# Fitting an antibody to the thioesterase YigI

An arginine projects from a helix of YigI, a medium/long-chain acyl-CoA thioesterase, right beside a hydrophobic patch. The starting antibody Fv met it with a salt bridge, a backbone hydrogen bond and an aromatic ring. All structures and binding changes described here were computed, not measured.

Target: MTIPSATLDLESARLVLAAQPFANLVGTEITGFGDGRATLIVPIRAEIGQQFGYVHGGALSYLADNTLTFAAGTVLGPNVLTVGFTITYLRPARGARLRAEAVVTGSTRRQAVVNCEIYAESDDAEPVLCALAQGTTRTVERDLRP

Starting design: VH: QVQLQESGPGLVKPSETLSLTCTVSGFSLSDHGVHWVRQAPGKGLEWLGVIHVIIGAHYNTPFTSRLTISVDTSKNQFSLKLSSVTAADTAVYYCARGLVNDESHWGQGTLVTVSS VL: EIVLTQSPDFQSVTPKEKVTITCRASQSVYKELHWYQQKPDQSPKLLIKHASELLSGIPSRFSGSGSGTDFTLTINSLEAEDAATYYCQQSSKFPPTFGQGTKLEIK

Computed backbone of the complex, before any changes:
């Protein structure tokens, strides 16, 4: 039996992301989507920084939340909401961009458990793991689109 | 094979609504969105919007008040309606698939002239 | 929105010569940059996807390179049939945007 939500592609994910005003405010882009995985990128700008010039923990938390949800969307479809997640900040984030990688580690018909790693990157340096997160995302019964 | 074909009236009066149809074949509508792009005579390409049957529509910002894109899955047809047209809306209108993720496929285009 | 700026706007070129067209993005589009050819009265035709992947059926004299913000389309040994307008297009972020175009003419 073909499950229609499992055939969503990167174009569909980009359309969902474009409909999120907060993602647009932050400058979030999606570069990978499928098979229980998602990759989101945020350019590091002064507007997402904290008072010492590192990326604000709230921006990292948003990125973890959004990336977990997109990864869950690859197996649950587009009508999902985050139930909750835990994030651990490992190192201060600075550089040119953030890259978040999320992977579904287990799922049922209505929910998925997802791990996420967030790296700070620069063009000429090794990526630095800045945060780890795990969360749960669930399907909803009604279409949430406006 | 993937095919897209635009159709509609070639002449529309100012202040009226431009209406076009894109008939598609060779792919599943649930797998791909369909985009509308236009090109004024002698000018570059301007993206108008996209619709995906599962995800919904997204419009380019300048057109959000005037543009409606819709789909009729029973007829394999996508529609564009642009209200309150002026001479600035004179263009060749294309429908296309795959602009955002993979190989693009374009219709032949249809010229719409806005004139009294 | 991501602005794509092509250079040059126009170029008159002798057959058999090498042609280079550049596209600069206002912010990184990673490898999500595509090149189209459009001949008069025709729809755009995709030549290269993802900066450097040549589509099936496109002559090998066409090549693309770049990532991030700076991209190049190269035509090695121009043919008369290559006279057209060339566009770059990004798919990294909505709305997808096109460069203003580069028109190539044969001398």
């Amino acid at each position: 039996m073909t499950i229609p939500s499992a055939t969503l592609d990167l174009e569909s994910a980009r359309l969902v992301l474009a409909a999120q005003p907060f993602a647009n405010l932050v400058g979030t882009e999606i570069t990978g989507f499928g098979d229980g995985r998602a990759t989101l990128i945020v350019p590091i700008r002064a507007e997402i920084g904290q008072q010492f010039g590192y990326v604000h923990g709230g921006a990292l938390s948003y990125l973890a939340d959004n990336t977990l949800t997109f990864a869950a969307g690859t197996v649950l479809g587009p009508n999902v909401l985050t139930v909750g997640f835990t994030i651990t900040y490992l190192r201060p984030a600075r550089g040119a961009r953030l890259r978040a990688e999320a992977v579904v580690t287990g799922s049922t018909r209505r929910q998925a458990v997802v791990n996420c790693e967030i790296y700070a990157e620069s063009d000429d340096a090794e990526p630095v793991l800045c945060a780890l997160a795990q969360g749960t995302t669930r399907t909803v019964e009604r279409d949430l689109r406006p | 094979q993937v095919q897209l074909q635009e159709s509609g009236p070639g002449l529309v009066k100012p202040s009226e609504t431009l209406s076009l149809t894109c008939t598609v074949s060779g792919f599943s509508l649930s797998d791909h969105g369909v985009h509308w792009v236009r090109q004024a005579p002698g000018k570059g390409l301007e993206w108008l919007g996209v619709i995906h049957v599962i995800i919904g529509a997204h419009y380019n910002t300048p057109f959000t008040s005037r543009l409606t894109i819709s789909v009729d899955t029973s007829k394999n047809q996508f529609s564009l309606k642009l209200s309150s047209v002026t001479a600035a809306d004179t263009a060749v209108y294309y429908c296309a698939r795959g602009l955002v993720n993979d190989e693009s496929h374009w219709g032949q285009g249809t010229l719409v002239t806005v004139s009294s | 929105e991501i602005v794509l700026t092509q250079s040059p706007d126009f170029q008159s070129v002798t057959p058999k010569e090498k042609v280079t067209i550049t596209c600069r993005a206002s912010q990184s589009v990673y490898k999500e940059l595509h090149w189209y050819q459009q001949k008069p009265d025709q729809s755009p035709k995709l030549l290269i996807k993802h900066a450097s992947e040549l589509l099936s059926g496109i002559p090998s004299r066409f090549s693309g390179s770049g990532s991030g913000t700076d991209f190049t389309l190269t035509i090695n040994s121009l043919e008369a049939e290559d006279a057209a307008t060339y566009y770059c297009q990004q798919s990294s972020k909505f709305p997808p945007t096109f460069g203003q175009g580069t028109k190539l003419e044969i001398k």

Numbering runs sequentially along each chain. The arginine, target R14, was held by light-chain E32, S91 and F94, while the heavy chain covered the neighboring target residues E11, S12, L15 and V16.

## Heavy-chain I55Y + light-chain S28R

Heavy-chain I55 rested against target S12, L15 and V16, while light-chain S28 had no steady partner. The computed result for I55Y+S28R was weaker binding than the start. No reliable pose emerged, but tyrosine may have been too bulky for the isoleucine's place.

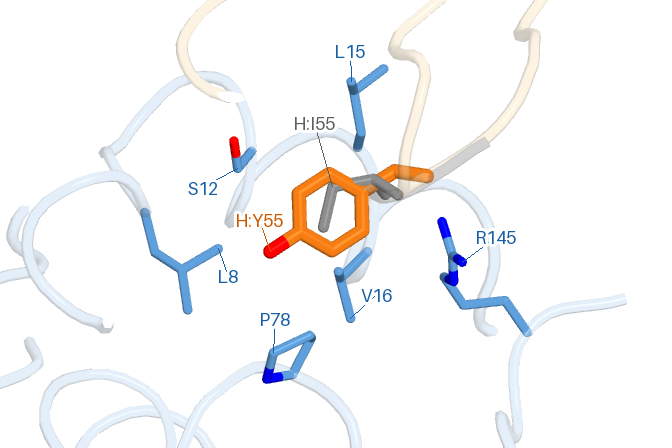
Heavy-chain I55Y, with the old side chain gray, the new one orange and target residues, including S12, L15 and V16, blue. Throughout, dashed lines are the polar contacts of just the one model drawn; the text follows the consensus of the predictions, so the two can differ.

## Heavy-chain I55Y + light-chain F94M

This candidate paired the same tyrosine with a mutation of light-chain F94, whose ring lay against target R14, L15 and A18. The I55Y+F94M variant was predicted to bind less strongly than the start. Its placement was uncertain, and either the bulky tyrosine or the loss of a rigid ring could have been responsible.

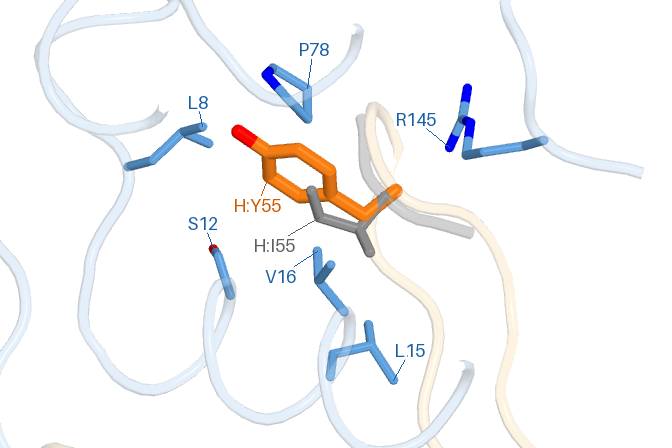
Heavy-chain I55Y near target S12, L15 and V16, overlaid on the earlier design's pose.

## Heavy-chain G33F+I55V

Heavy-chain G33 only grazed target E11, and I55 covered S12, L15 and V16. Predicted affinity went down with G33F+I55V, and the new contacts could not be assigned. Valine may have covered less of the helix, or phenylalanine may have crowded it.

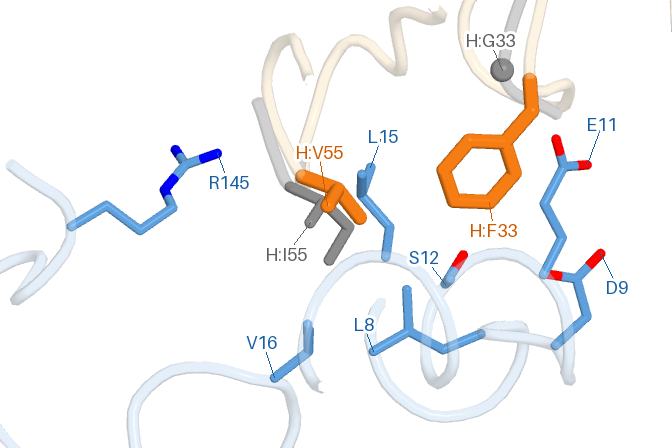
Heavy-chain G33F+I55V near target E11, S12, L15 and V16, overlaid on the earlier design's pose.

## Heavy-chain I55V + light-chain K93Y

Valine appeared again, alongside a mutation of light-chain K93, which leaned on target E29. The calculation gave weaker binding and no dependable structure. Shortening the isoleucine and removing a positive charge beside a glutamate were both plausible costs.

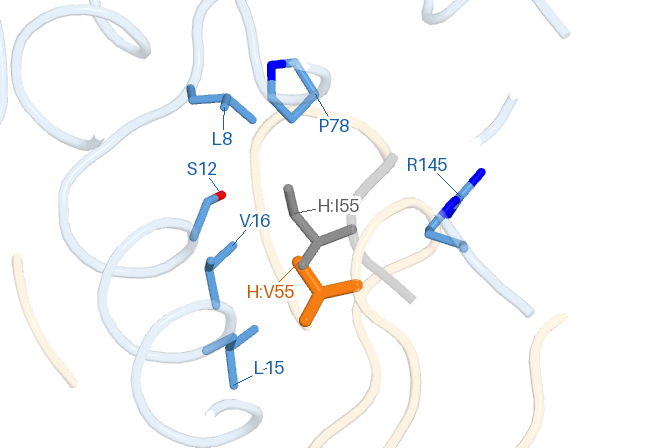
Heavy-chain I55V beside target S12, L15 and V16.

## Light-chain S28N+Y30E

Light-chain Y30 lay across target strand residues T31 and I41, whereas S28 made no lasting contact. The S28N+Y30E variant was predicted to bind less strongly. Its pose was unresolved, though a charged glutamate seemed a poor substitute for a ring against hydrophobic I41.

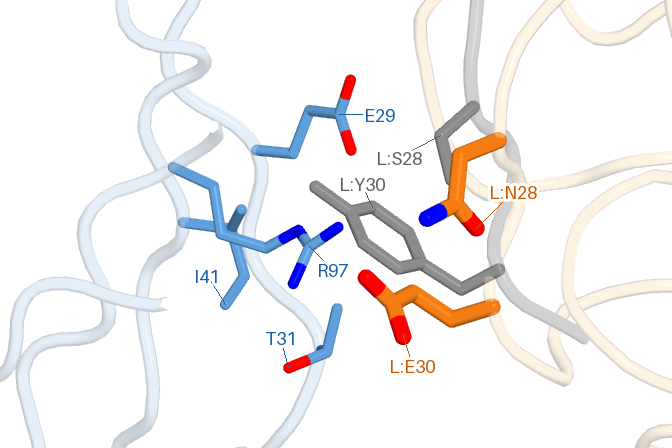
Light-chain S28N+Y30E with target E29, T31, I41 and R97.

## Heavy-chain H52Y + light-chain F94D

Heavy-chain H52 hydrogen-bonded to target S12 and touched L15, while light-chain F94 covered R14, L15 and A18. Predicted affinity fell with H52Y+F94D, so the start remained the best design so far. No clear arrangement emerged, but aspartate, despite a charge suited to R14, probably could not replace the ring's hydrophobic surface.

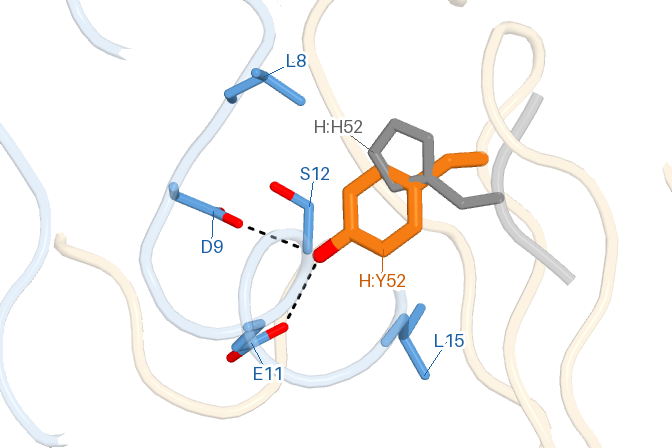
Heavy-chain H52Y near target E11, S12 and L15.

## Heavy-chain H35N+I54G

Heavy-chain H35 pressed against target E11 and hydrogen-bonded to it, and I54 just brushed target P78. Modelling gave tighter binding for H35N+I54G, making it the best design so far.

Heavy-chain N35 kept the hydrogen bond, G54 lightly touched target R145, and heavy-chain D31 gained contact with target T7. Smaller residues may have let the loops settle closer, although neither mutation was tested alone.

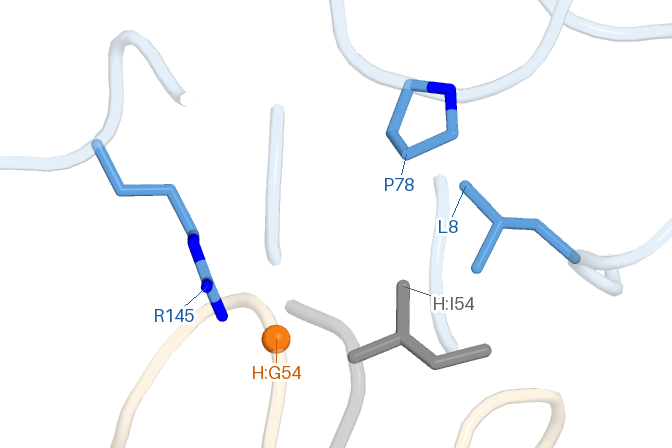
Heavy-chain I54G with target L8, P78 and R145.

## Light-chain Y30F+K93T

In this updated design, light-chain Y30 contacted target I41 and R97, while K93 skimmed G27 and E29. The Y30F+K93T variant was expected to bind far less strongly and could not be placed reliably. Losing a positive charge near E29 may have mattered, but the earlier contacts did not explain so large a drop.

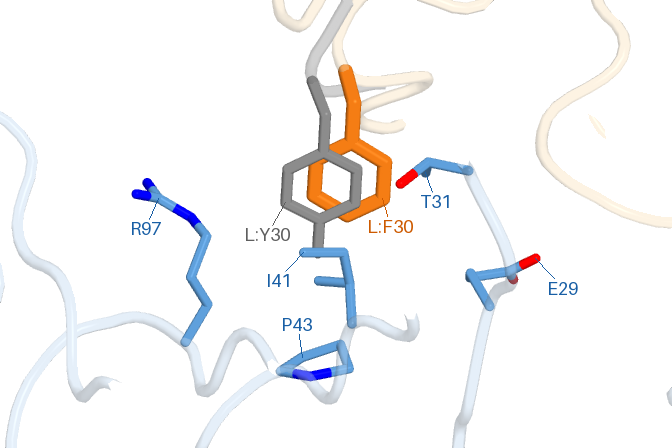
Light-chain Y30F near target E29, I41 and R97.

## Heavy-chain G98K + light-chain H50Y

Heavy-chain G98 made a backbone hydrogen bond to target E11, and light-chain H50 had no regular contact. Predicted affinity dropped sharply with G98K+H50Y, leaving no trustworthy pose. Lysine beside a glutamate looks attractive, but the loop may have needed glycine's small size or flexibility to present its backbone.

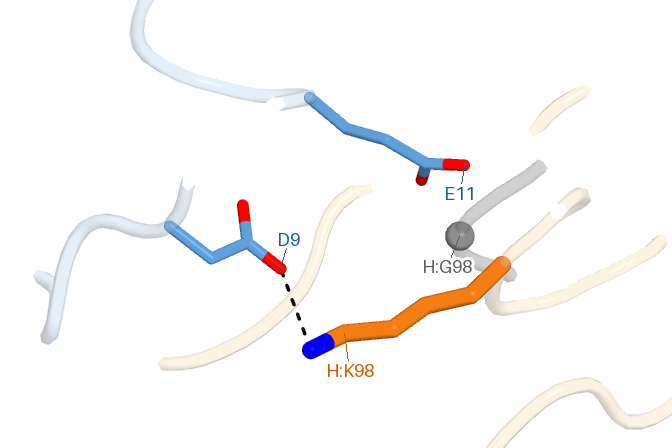
Heavy-chain G98K beside target D9 and E11.

## Heavy-chain D31S + light-chain F94G

Heavy-chain D31 sat against target T7, and light-chain F94 still spanned R14, L15 and A18. Computed binding was much weaker for D31S+F94G, and the geometry was uncertain. Removing the ring probably uncovered the hydrophobic patch, in line with the other F94 replacements, though each had a companion mutation.

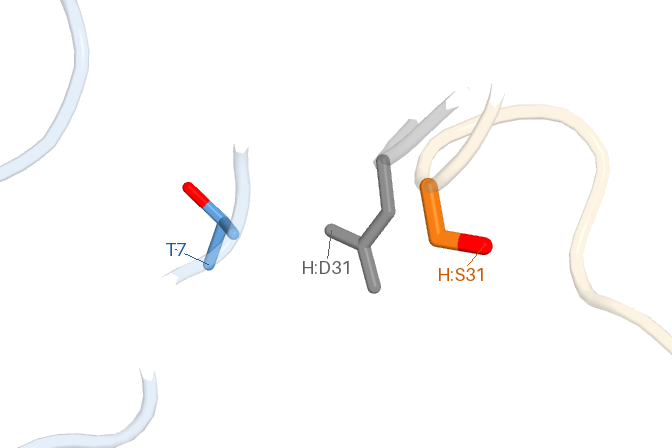
Heavy-chain D31S next to target T7, overlaid on the earlier design's pose.

## Heavy-chain D31L+V50E

Heavy-chain D31 touched target T7, and V50 touched target L15. The D31L+V50E variant was predicted to bind far less strongly. No convincing complex emerged; burying a charge against L15 was a likely penalty, but losing D31 could also have contributed.

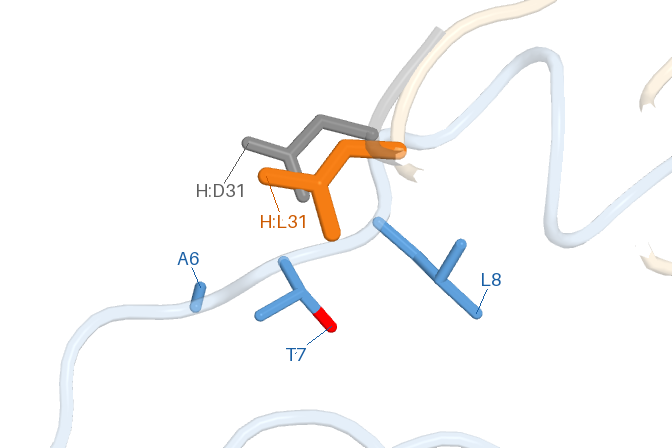
Heavy-chain D31L near target A6, T7 and L8, overlaid on the earlier design's pose.

## Heavy-chain G33L+A57T

Heavy-chain G33 scarcely reached target E11 and S12, and A57 had no stable contact. Predicted affinity went up with G33L+A57T, and both mutations were carried forward.

Heavy-chain L33 nestled against E11 and S12, while T57 brushed L15. Target E11 lost its hydrogen bond to heavy-chain N35 but gained one to the backbone of heavy-chain V100. Leucine probably filled a gap. The earlier phenylalanine may have fitted it poorly or been held back by I55V.

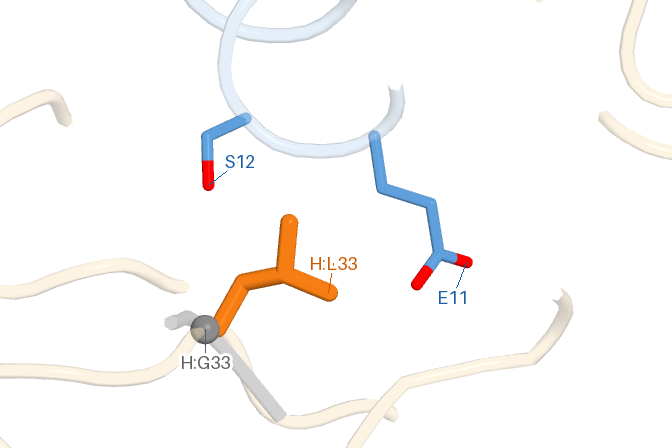
Heavy-chain G33L beside target E11 and S12.

## Heavy-chain E103K + light-chain S92L

Heavy-chain E103 had no steady contact with the target, while light-chain S92 hydrogen-bonded to target E29. The calculation gave much tighter binding for E103K+S92L, which became the best design so far.

Light-chain L92 now lay against E29, and light-chain Y30 gained a hydrogen bond to that glutamate, so the interface apparently added packing while E29 kept a polar partner. Heavy-chain K103 made no steady contact either, but the charge reversal could have helped at a distance.

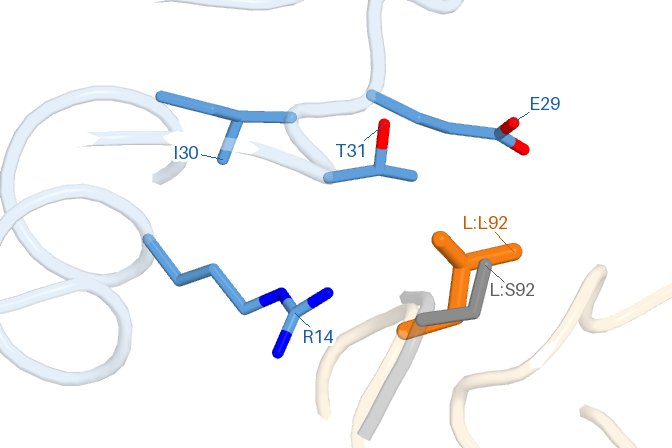
Light-chain S92L with target R14, E29, I30 and T31.

## Heavy-chain I55L + light-chain Y30I

Heavy-chain I55 now touched target I3, S12, L15 and V16. Light-chain Y30 hydrogen-bonded to target E29 and rested on I41 and R97. The I55L+Y30I variant was expected to bind about as strongly as the best design so far and was not kept.

Heavy-chain L55 traded target L15 for P78, light-chain I30 retained only I41, and heavy-chain V53 reached target M1. The new hydrophobic contacts may have offset the losses.

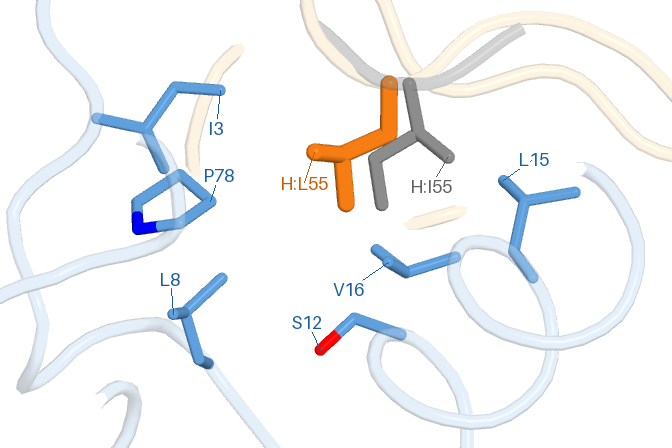
Heavy-chain I55L among target I3, S12, L15, V16 and P78.

## Heavy-chain V100T + light-chain Y30F

Heavy-chain V100 made a backbone hydrogen bond to target E11, and light-chain Y30 engaged E29, I41 and R97. Predicted affinity stayed about the same with V100T+Y30F, so neither mutation was adopted.

Both hydrogen bonds disappeared, and heavy-chain T100 only grazed E11. However, light-chain F30 covered target T31, I41 and R97, and heavy-chain N101 gained a hydrogen bond to target D9, perhaps compensating. The tyrosine hydroxyl looked dispensable here, suggesting that the earlier Y30F+K93T drop owed more to K93T or to the different background.

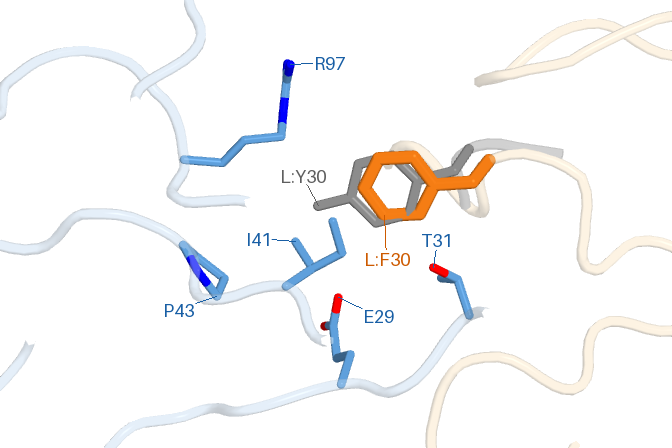
Light-chain Y30F near target E29, T31, I41 and R97.

## What YigI wants from a binder

The best design overall combined heavy-chain G33L+H35N+I54G+A57T+E103K with light-chain S92L. It had a confidently modelled interface and was predicted to bind far more tightly than the start.

Final design: VH: QVQLQESGPGLVKPSETLSLTCTVSGFSLSDHLVNWVRQAPGKGLEWLGVIHVGIGTHYNTPFTSRLTISVDTSKNQFSLKLSSVTAADTAVYYCARGLVNDKSHWGQGTLVTVSS VL: EIVLTQSPDFQSVTPKEKVTITCRASQSVYKELHWYQQKPDQSPKLLIKHASELLSGIPSRFSGSGSGTDFTLTINSLEAEDAATYYCQQSLKFPPTFGQGTKLEIK

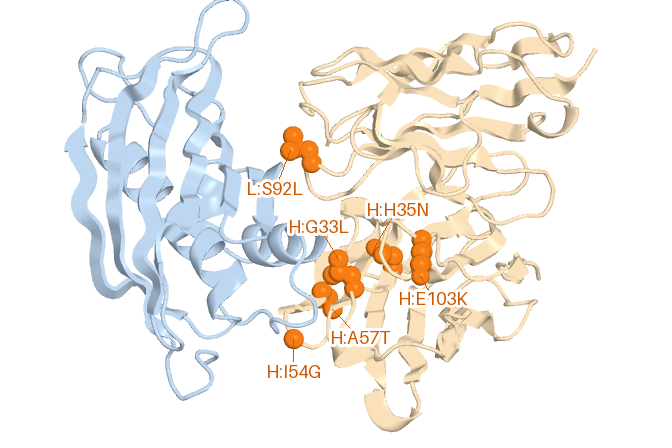
The final complex, with the target pale blue, the binder pale orange and side chains that differ from the start as orange spheres.

The predictions favored hydrophobic cover around target L15, supplied by heavy-chain V50, isoleucine or leucine at heavy-chain 55, and the ring of light-chain F94. Charged target residues took polar partners: light-chain E32 and S91 for R14, the backbone of heavy-chain L99 and V100 for E11, and a salt bridge from light-chain K93 for E29.

Around that core, the favored design had leucines at heavy-chain 33 and light-chain 92, smaller residues at heavy-chain 35 and 54, and heavy-chain D31 against target T7. Light-chain 30 accepted tyrosine, phenylalanine or isoleucine against target I41.

Because mutations came in pairs, these single-position preferences remain inferences. With that caution, the predictions argued against acidic side chains facing target L15 or I41, tyrosine or valine at heavy-chain 55, a long side chain at heavy-chain 98, and the loss of light-chain K93 or F94.